The target is an ArnR1-like winged helix-turn-helix domain-containing protein from Methanocella arvoryzae, and the sequence shown may be one domain of it. The site is a largely nonpolar surface formed by helices and neighbouring loops, with charged residues around it.

Target sequence: MGEESDYEDYCQIMYAMRKSVVRMKILVYLFVCGEPRNIQQITNVVGTWPSHVRGAMWGMGKRYNAESSLLARGLVARLSGDINSNVTTYTLTEKGRAYVLLICTTPEFNRSVRAIIEQFT

The starting design is a 66-residue minibinder with two helices: PDDTREGLIERIEAFARRLRELAEELERALRSGRIDFREIPAIKAEADLTALAIEYLFRQLKKVSQ

The two are predicted to dock like this:
């Protein structure tokens, strides 16, 4: 399970990034904003349909596979201070930070990352 | 819920402190007399992204200040 499991996880994460720029946008946003954010804040910046954001974050039906989601892969963590609160925030994990850096230094993603960053300004 | 001027400044300052730490890490790596060709690019990558975060947050600060 050790190194083979880690490599398999890496491959699935990188495959998910290739399939959805929304996932990369969320990760870069959470890095540059520097604090936990709720779904509304994330959706406003990413600039796509809320269902695509929810799909990338925790999965939604058949279109967004839950096992490829940012939460399931441990790139983002849910922060909740109140079980009954409608305000739940999400933060980049240490693993998520490592993948943001990896994505930003991987030539395959250079154009996508540059475009994402420019959209935030 | 919305970013405040004060909150944005605080986050910019945190990234600025991180950038200084990365500069110190780079100095330490070079001073060791043995250059790790994996460590140096990693430090540079984080420094670049940290600088980008500062740029992004500064633009948000300008919006809030108008």

All structures and binding outcomes here are computed, and none has been measured. Each variant is made from, and compared with, the incumbent, the best design so far. Substitutions always refer to the binder and are carried forward only when a variant becomes the incumbent.

## Variant 1: position 56

What does Y56L, in helix 2, do to binding?

Prediction: Predicted affinity is much lower. Tyr56 lies against target Val32 and Phe120, whereas the leucine variant cannot be placed on the target with confidence. Leucine is hydrophobic but shorter and not flat, so this surface probably needs the reach and breadth of a ring.

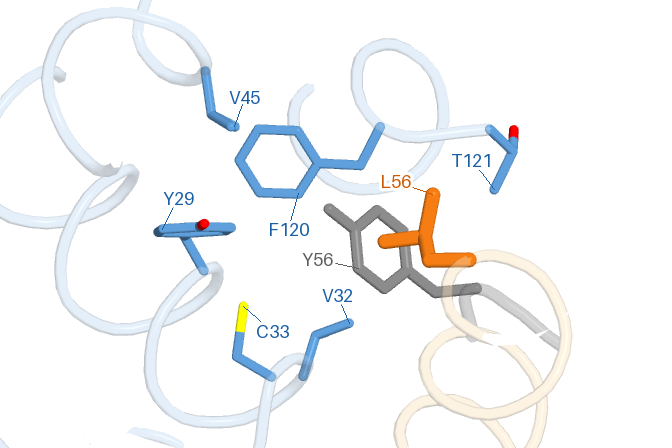
Y56L near target Val32, Cys33 and Phe120, with the old side chain gray, the new one orange and target residues blue. Dashes in these pictures mark polar contacts in a single prediction; the text counts only contacts that most of the models share.

## Variant 2: positions 11 and 52

How does the design fare with R11M in helix 1 and L52M in helix 2?

Prediction: The pair is expected to hurt badly. Arg11 forms a salt bridge with target Glu35 and a hydrogen bond to the Cys33 backbone, while Leu52 touches target Ile117. With both replaced, no reliable binding arrangement emerges. Methionine cannot reproduce arginine's polar interactions, a plausible cause, though either substitution could be responsible.

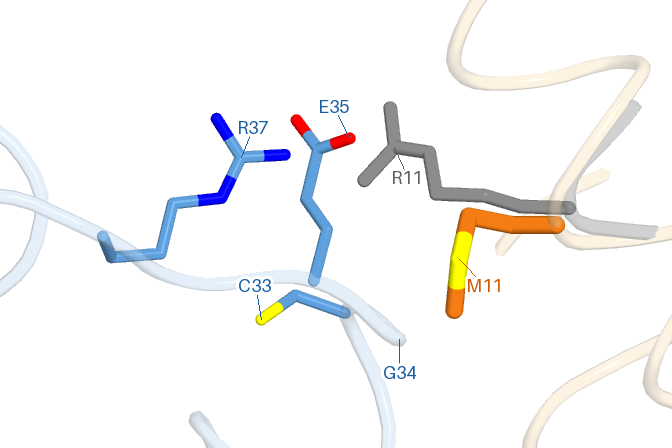
R11M, laid onto the earlier design's pose, beside target Cys33, Gly34, Glu35 and Arg37.

## Variant 3: positions 2 and 58

What follows from D2S in the opening loop together with F58H in helix 2?

Prediction: Predicted binding is improved, and this variant becomes the incumbent. Neither position makes lasting contact with the target, before or after. Binder Pro1 newly rests on target Thr89, but the contacts do not clearly explain the gain, and neither substitution can be credited alone.

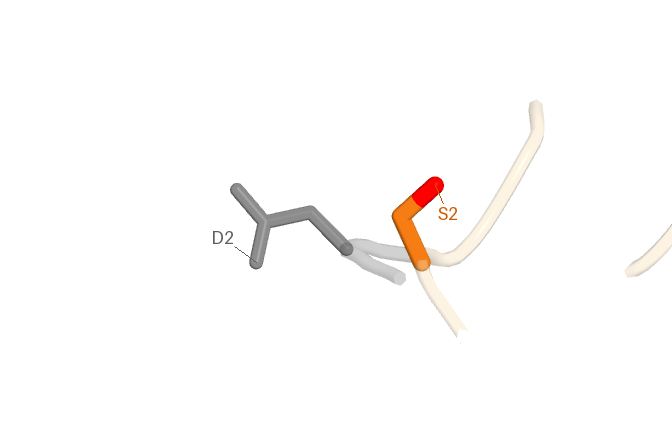
D2S, with no target residue close enough to be drawn.

## Variant 4: position 3

What happens with D3G in the opening loop?

Prediction: Predicted affinity is far lower. Asp3 forms a salt bridge with target Arg37, despite sitting near the like charge of Glu35. Glycine keeps no steady contact, and binder Pro1 loses its backbone hydrogen bond to target Gln41 and its contact with Thr89. Removing the charge while adding flexibility probably unmoors the loop.

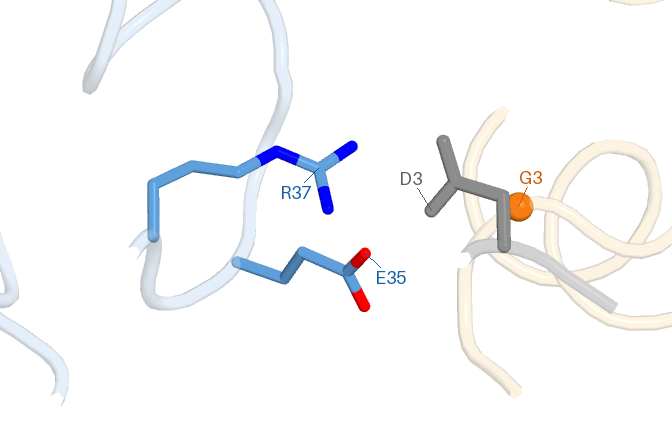
D3G beside target Glu35 and Arg37.

## Variant 5: position 46

How does E46K, in helix 2, affect binding?

Prediction: Predicted binding is sharply reduced. Glu46 rests against target Leu101 in the incumbent, and in the starting design it also pairs with Arg97. The lysine variant has no dependable modelled position on the target. Reversing the charge near that arginine may turn attraction into repulsion.

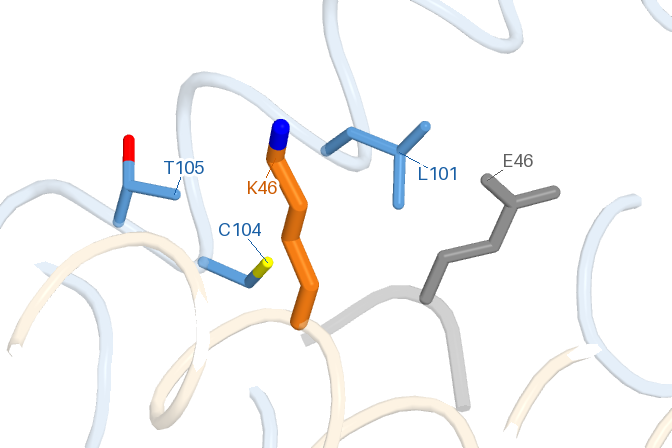
E46K near target Leu101, Cys104 and Thr105.

## Variant 6: position 3

What is the effect of D3N?

Prediction: It is expected to hurt, though less than glycine. Asn3 hydrogen-bonds to target Arg37 in place of the salt bridge, and binder Pro1 loses its bond to target Gln41. Asparagine is shaped like aspartate but neutral, which suggests that the attraction to Arg37 is worth more than relief from Glu35.

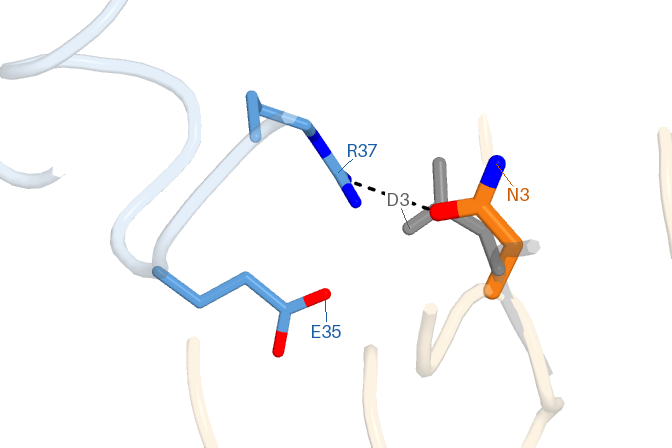
D3N next to target Glu35 and Arg37.

## Variant 7: position 46

How does the binder respond to E46L?

Prediction: Predicted affinity is much lower. Leucine might seem a natural partner for target Leu101, which Glu46 touches, yet the complex can no longer be modelled with confidence. Since neutral and positive replacements both fare poorly, glutamate's negative charge probably matters in itself.

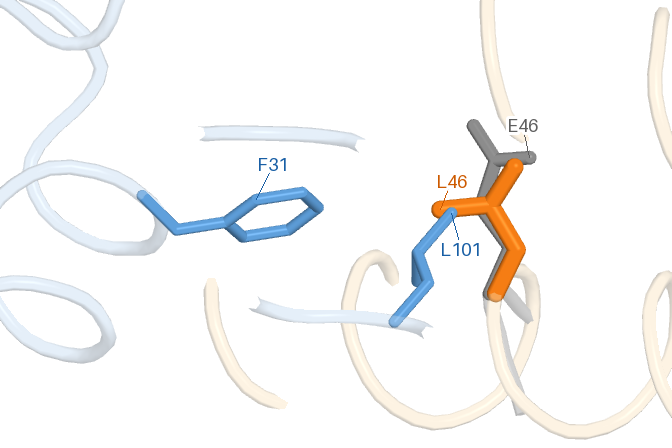
E46L, laid onto the earlier design's pose, near target Phe31 and Leu101.

## Variant 8: positions 2 and 15

What comes of S2E in the loop and F15R in helix 1?

Prediction: Predicted binding is greatly reduced. Position 2 stays clear of the target. Phe15 covers target Phe31 and Gly34, whereas Arg15 offers a hydrogen bond to the Phe31 backbone. Binder Leu49 gains contact with target Leu101, but the Arg11 salt bridge and the links from binder Leu52 and Arg59 to the target's end disappear. Trading a ring for a charge on this nonpolar patch is the likelier cause.

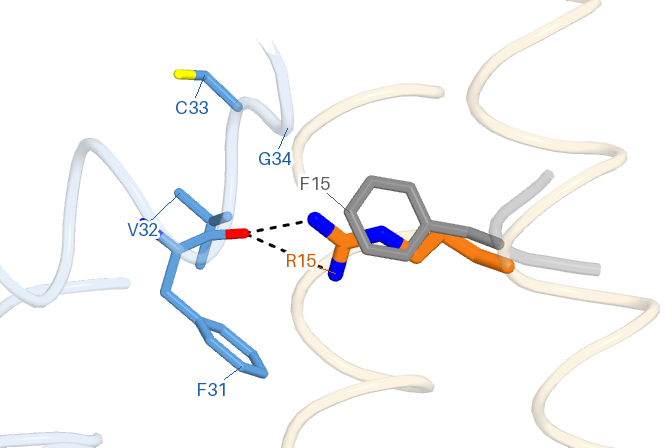
F15R beside target Phe31, Val32, Cys33 and Gly34.

## Variant 9: positions 1 and 39

What do P1N at the binder's tip and E39R in helix 2 do together?

Prediction: They are expected to hurt. Pro1 meets target Thr89 and bonds through its backbone to Gln41, while Asn1 only grazes Glu35 and Gln41. Position 39 has no steady contact in either form. Binder Leu52 also slips off target Val32 and Phe120, so the cost cannot be pinned on the tip.

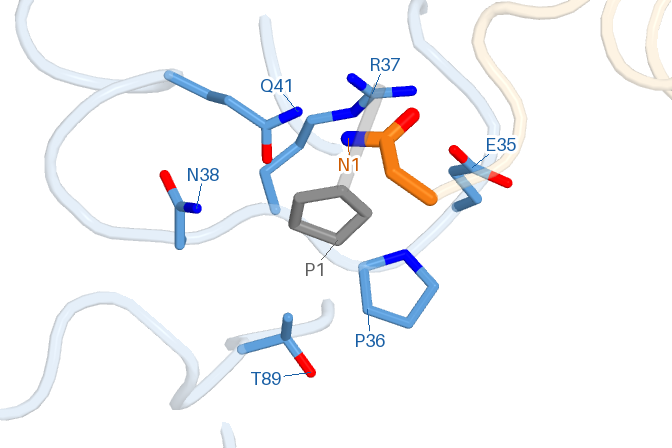
P1N near target Glu35, Gln41 and Thr89.

## Variant 10: positions 11 and 52

How does R11H combined with L52Q compare with the incumbent?

Prediction: Predicted affinity is far lower, and the binder's placement becomes uncertain. Histidine is shorter than arginine and mostly neutral, an unlikely substitute for the Arg11 bonds to target Cys33 and Glu35. Glutamine puts a polar amide where Leu52 meets target Val32, Ile117 and Phe120. Either mismatch could account for the loss.

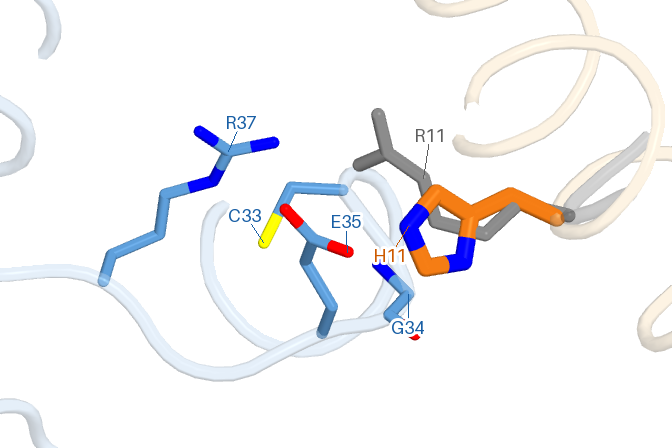
R11H, laid onto the earlier design's pose, by target Cys33, Gly34, Glu35 and Arg37.

## Variant 11: positions 2 and 11

What is the result of S2A with R11T?

Prediction: Predicted binding is strongly reduced. Position 2 still has no steady contact, and Thr11 keeps none of arginine's interactions with target Cys33, Gly34 and Glu35. The binder shifts, with Pro1 leaving target Gln41 and Thr89, and Leu52 leaving Val32. Leu52 itself is unaltered this time, which strengthens the inference that Arg11 is an anchor.

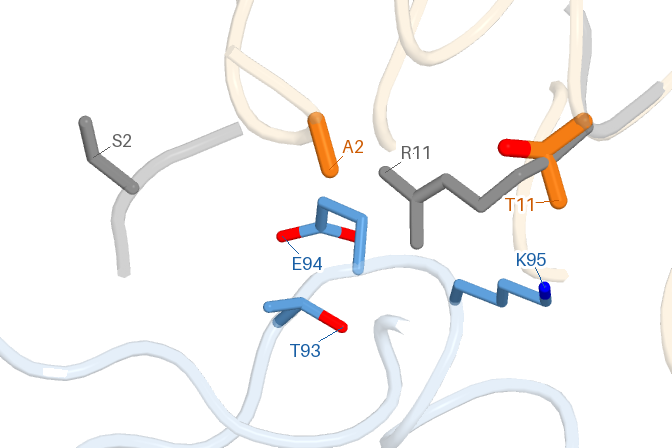
R11T and S2A, with the old binder laid onto the new pose, near target Thr93, Glu94 and Lys95.

## Variant 12: positions 49 and 57

What happens when helix 2 receives L49V and L57I?

Prediction: Predicted binding is essentially unchanged, and the incumbent stays. Val49 touches target Phe31 and Cys104 as leucine does, and Ile57 keeps the contact with Cys33. The binder's tip moves from target Gln41 and Thr89 to Glu35, while Leu52 exchanges target Val32 for Arg114. Both substituted positions appear to tolerate a similar nonpolar side chain.

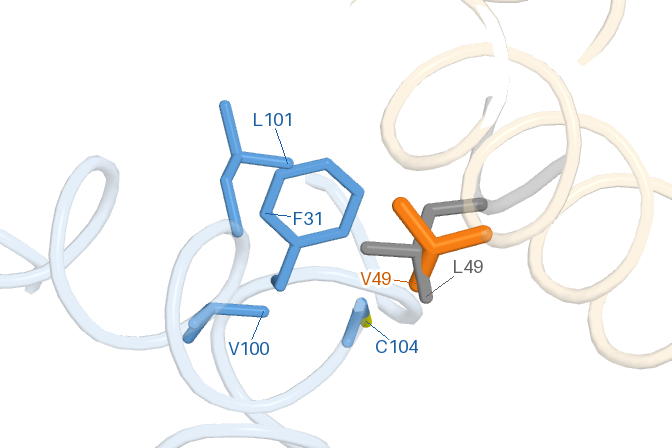
L49V facing target Phe31, Val100, Leu101 and Cys104.

## Variant 13: position 59

How does R59E, late in helix 2, change binding?

Prediction: Predicted affinity is lower. Arg59 lies along Thr121, the last target residue shown, and hydrogen-bonds to its backbone. Glu59 makes no lasting contact. Backbone oxygens need a hydrogen-bond donor, so the shorter, negative glutamate is probably a poor partner here.

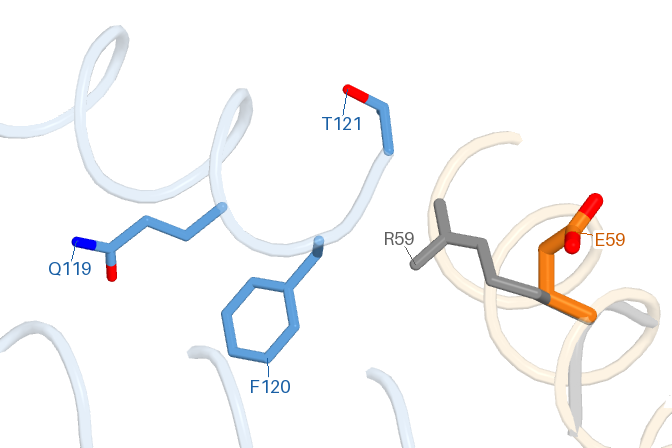
R59E near target Gln119, Phe120 and Thr121.

## Variant 14: position 5

What does R5P do at the start of helix 1?

Prediction: It is expected to make little difference and is not kept. Neither side chain engages the target, and proline is often tolerated in a helix's first turn. Binder Pro1 loses target Gln41 and Thr89 at no evident cost, suggesting that those contacts are dispensable.

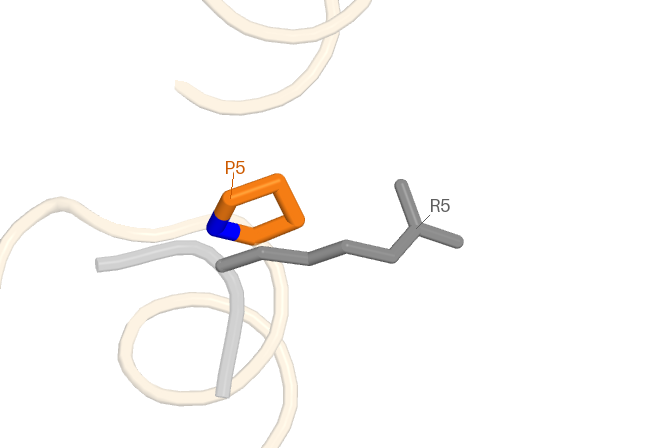
R5P, with no target residue near enough to be drawn.

## Variant 15: positions 52 and 53

How do the neighbouring substitutions L52Y and A53L fare?

Prediction: Predicted binding is reduced. Tyr52 keeps target Ile117 but trades Val32 and Phe120 for Arg114 and a hydrogen bond to Glu118. Leu53 meets target Phe31, whereas alanine meets Val32. The binder shifts: Arg11 gains bonds to the backbone of target Phe31 and Val32, and Pro1 loses its partners. The added bulk may prevent a close fit, despite the new hydrogen bonds.

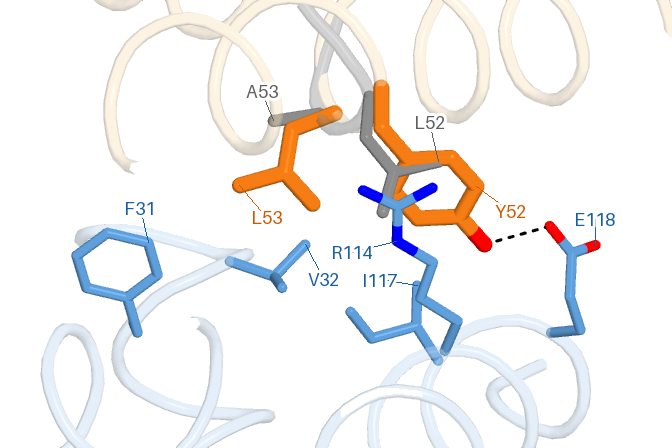
L52Y and A53L, with the old binder laid onto the new pose, by target Phe31, Val32, Arg114, Ile117 and Glu118.

## Variant 16: position 49

What is the outcome of L49M?

Prediction: Predicted affinity is higher, and Met49 joins Ser2 and His58 in the new incumbent. Leu49 touches target Phe31 and Cys104, and methionine also reaches Val100, Leu101 and Val113. Its longer, flexible chain probably fills this hydrophobic pocket more fully.

Nearby, binder Glu55 gains a salt bridge with target Arg114, Tyr56 reaches target Ile117, and Arg59 bonds to the Ile117 backbone. Binder Leu52 gives up target Val32 and Phe120, and Pro1 loses its bond to Gln41.

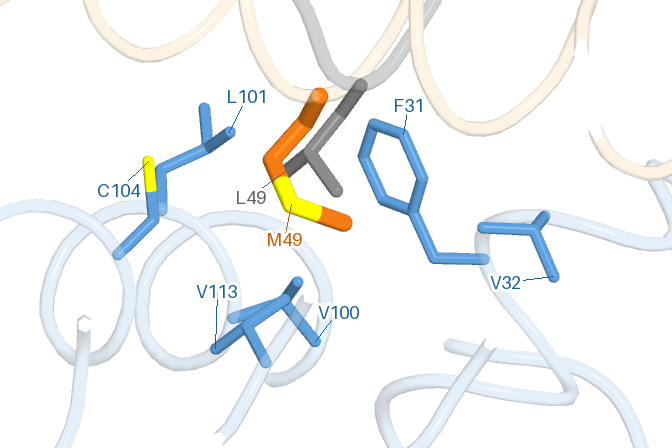
L49M among target Phe31, Val100, Leu101, Cys104 and Val113.

## Variant 17: positions 18 and 46

What follows from R18H in helix 1 together with E46V?

Prediction: The combination is expected to hurt. His18 removes a positive charge that sits near target Arg97. Val46 keeps the contact with target Leu101 but loses the salt bridge that Glu46 makes with Arg97 in this incumbent. As with the earlier replacements at 46, the missing negative charge is a likely cause, and any relief from R18H does not offset it.

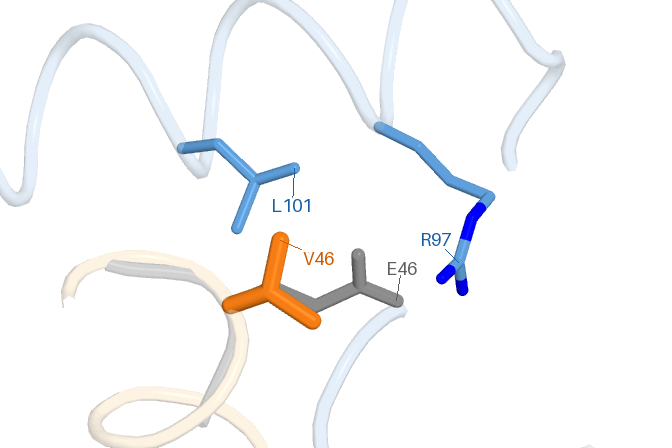
E46V beside target Arg97 and Leu101.

## Variant 18: positions 15 and 55

How does the design respond to F15H and E55Y?

Prediction: Predicted affinity is much lower. Phe15 covers target Phe31, Val32 and Gly34, while the smaller, more polar His15 keeps no steady contact. Tyr55 leans on target Ile117 and Glu118 but forfeits the salt bridge to Arg114. Both losses may contribute, and the first echoes the variant carrying F15R.

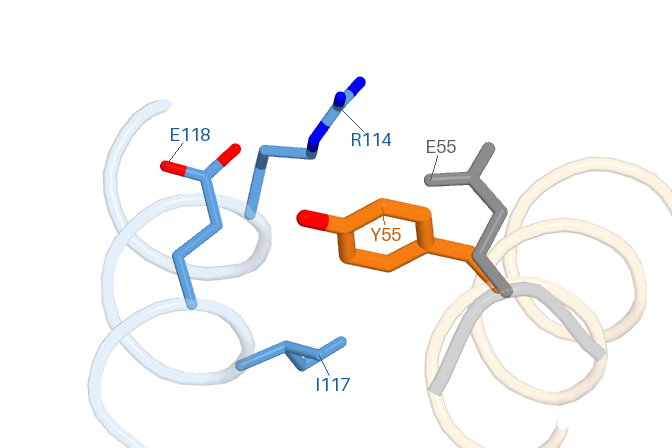
E55Y near target Arg114, Ile117 and Glu118.

## Variant 19: position 65

What does S65T do at the end of helix 2?

Prediction: Predicted binding is about the same, so the incumbent stands. Neither serine nor threonine has lasting contact with the target, and an extra methyl group away from the interface probably has little to act on.

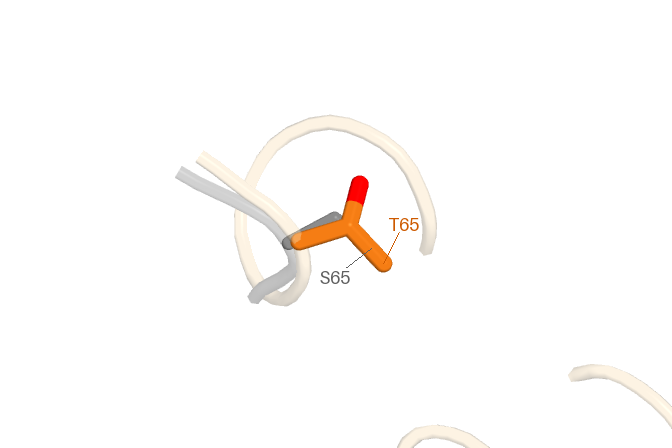
S65T, with no target residue close enough to be drawn.

## The resulting design

The best design is variant 16, carrying D2S, L49M and F58H. Its interface is modelled with confidence, and its predicted binding is greatly improved over the start.

Final sequence: PSDTREGLIERIEAFARRLRELAEELERALRSGRIDFREIPAIKAEADMTALAIEYLHRQLKKVSQ

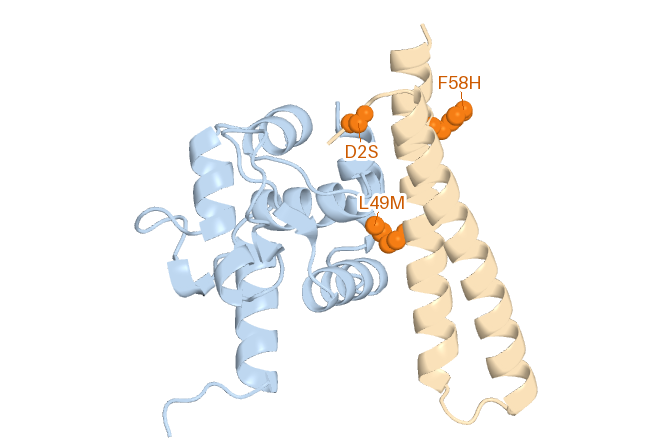
The whole final complex, with the target pale blue, the binder pale orange and the side chains that differ from the start as orange spheres.

## What this target wants

The predictions favor a nonpolar centre. Binder position 49 does best with a long, flexible methionine in the pocket formed by target Phe31, Val100, Leu101, Cys104 and Val113. Position 56 favors the large ring of tyrosine, which in the final design spans target Tyr29, Val32, Cys33, Ile117 and Phe120. Phe15 appears to suit the patch at target Phe31, with Leu52, Ala53 and leucine or isoleucine at 57 completing the surface, although these positions are only tested in paired substitutions.

Around that centre, the predictions favor matched polar partners: binder Asp3 for target Arg37, Glu46 for Arg97, and Arg59 for the backbone near the target's end. Binder Arg11, which holds target Glu35 and the Cys33 backbone, also looks important, though it is never changed alone. The case for binder Glu55 opposite target Arg114 rests on one paired substitution.

The changes to avoid, on these predictions, are removing or reversing those charges, shrinking Tyr56, putting polar side chains at 15 or 52, and enlarging 52 and 53 together. Positions 5 and 65, away from the interface, accept the replacements tried with little predicted effect.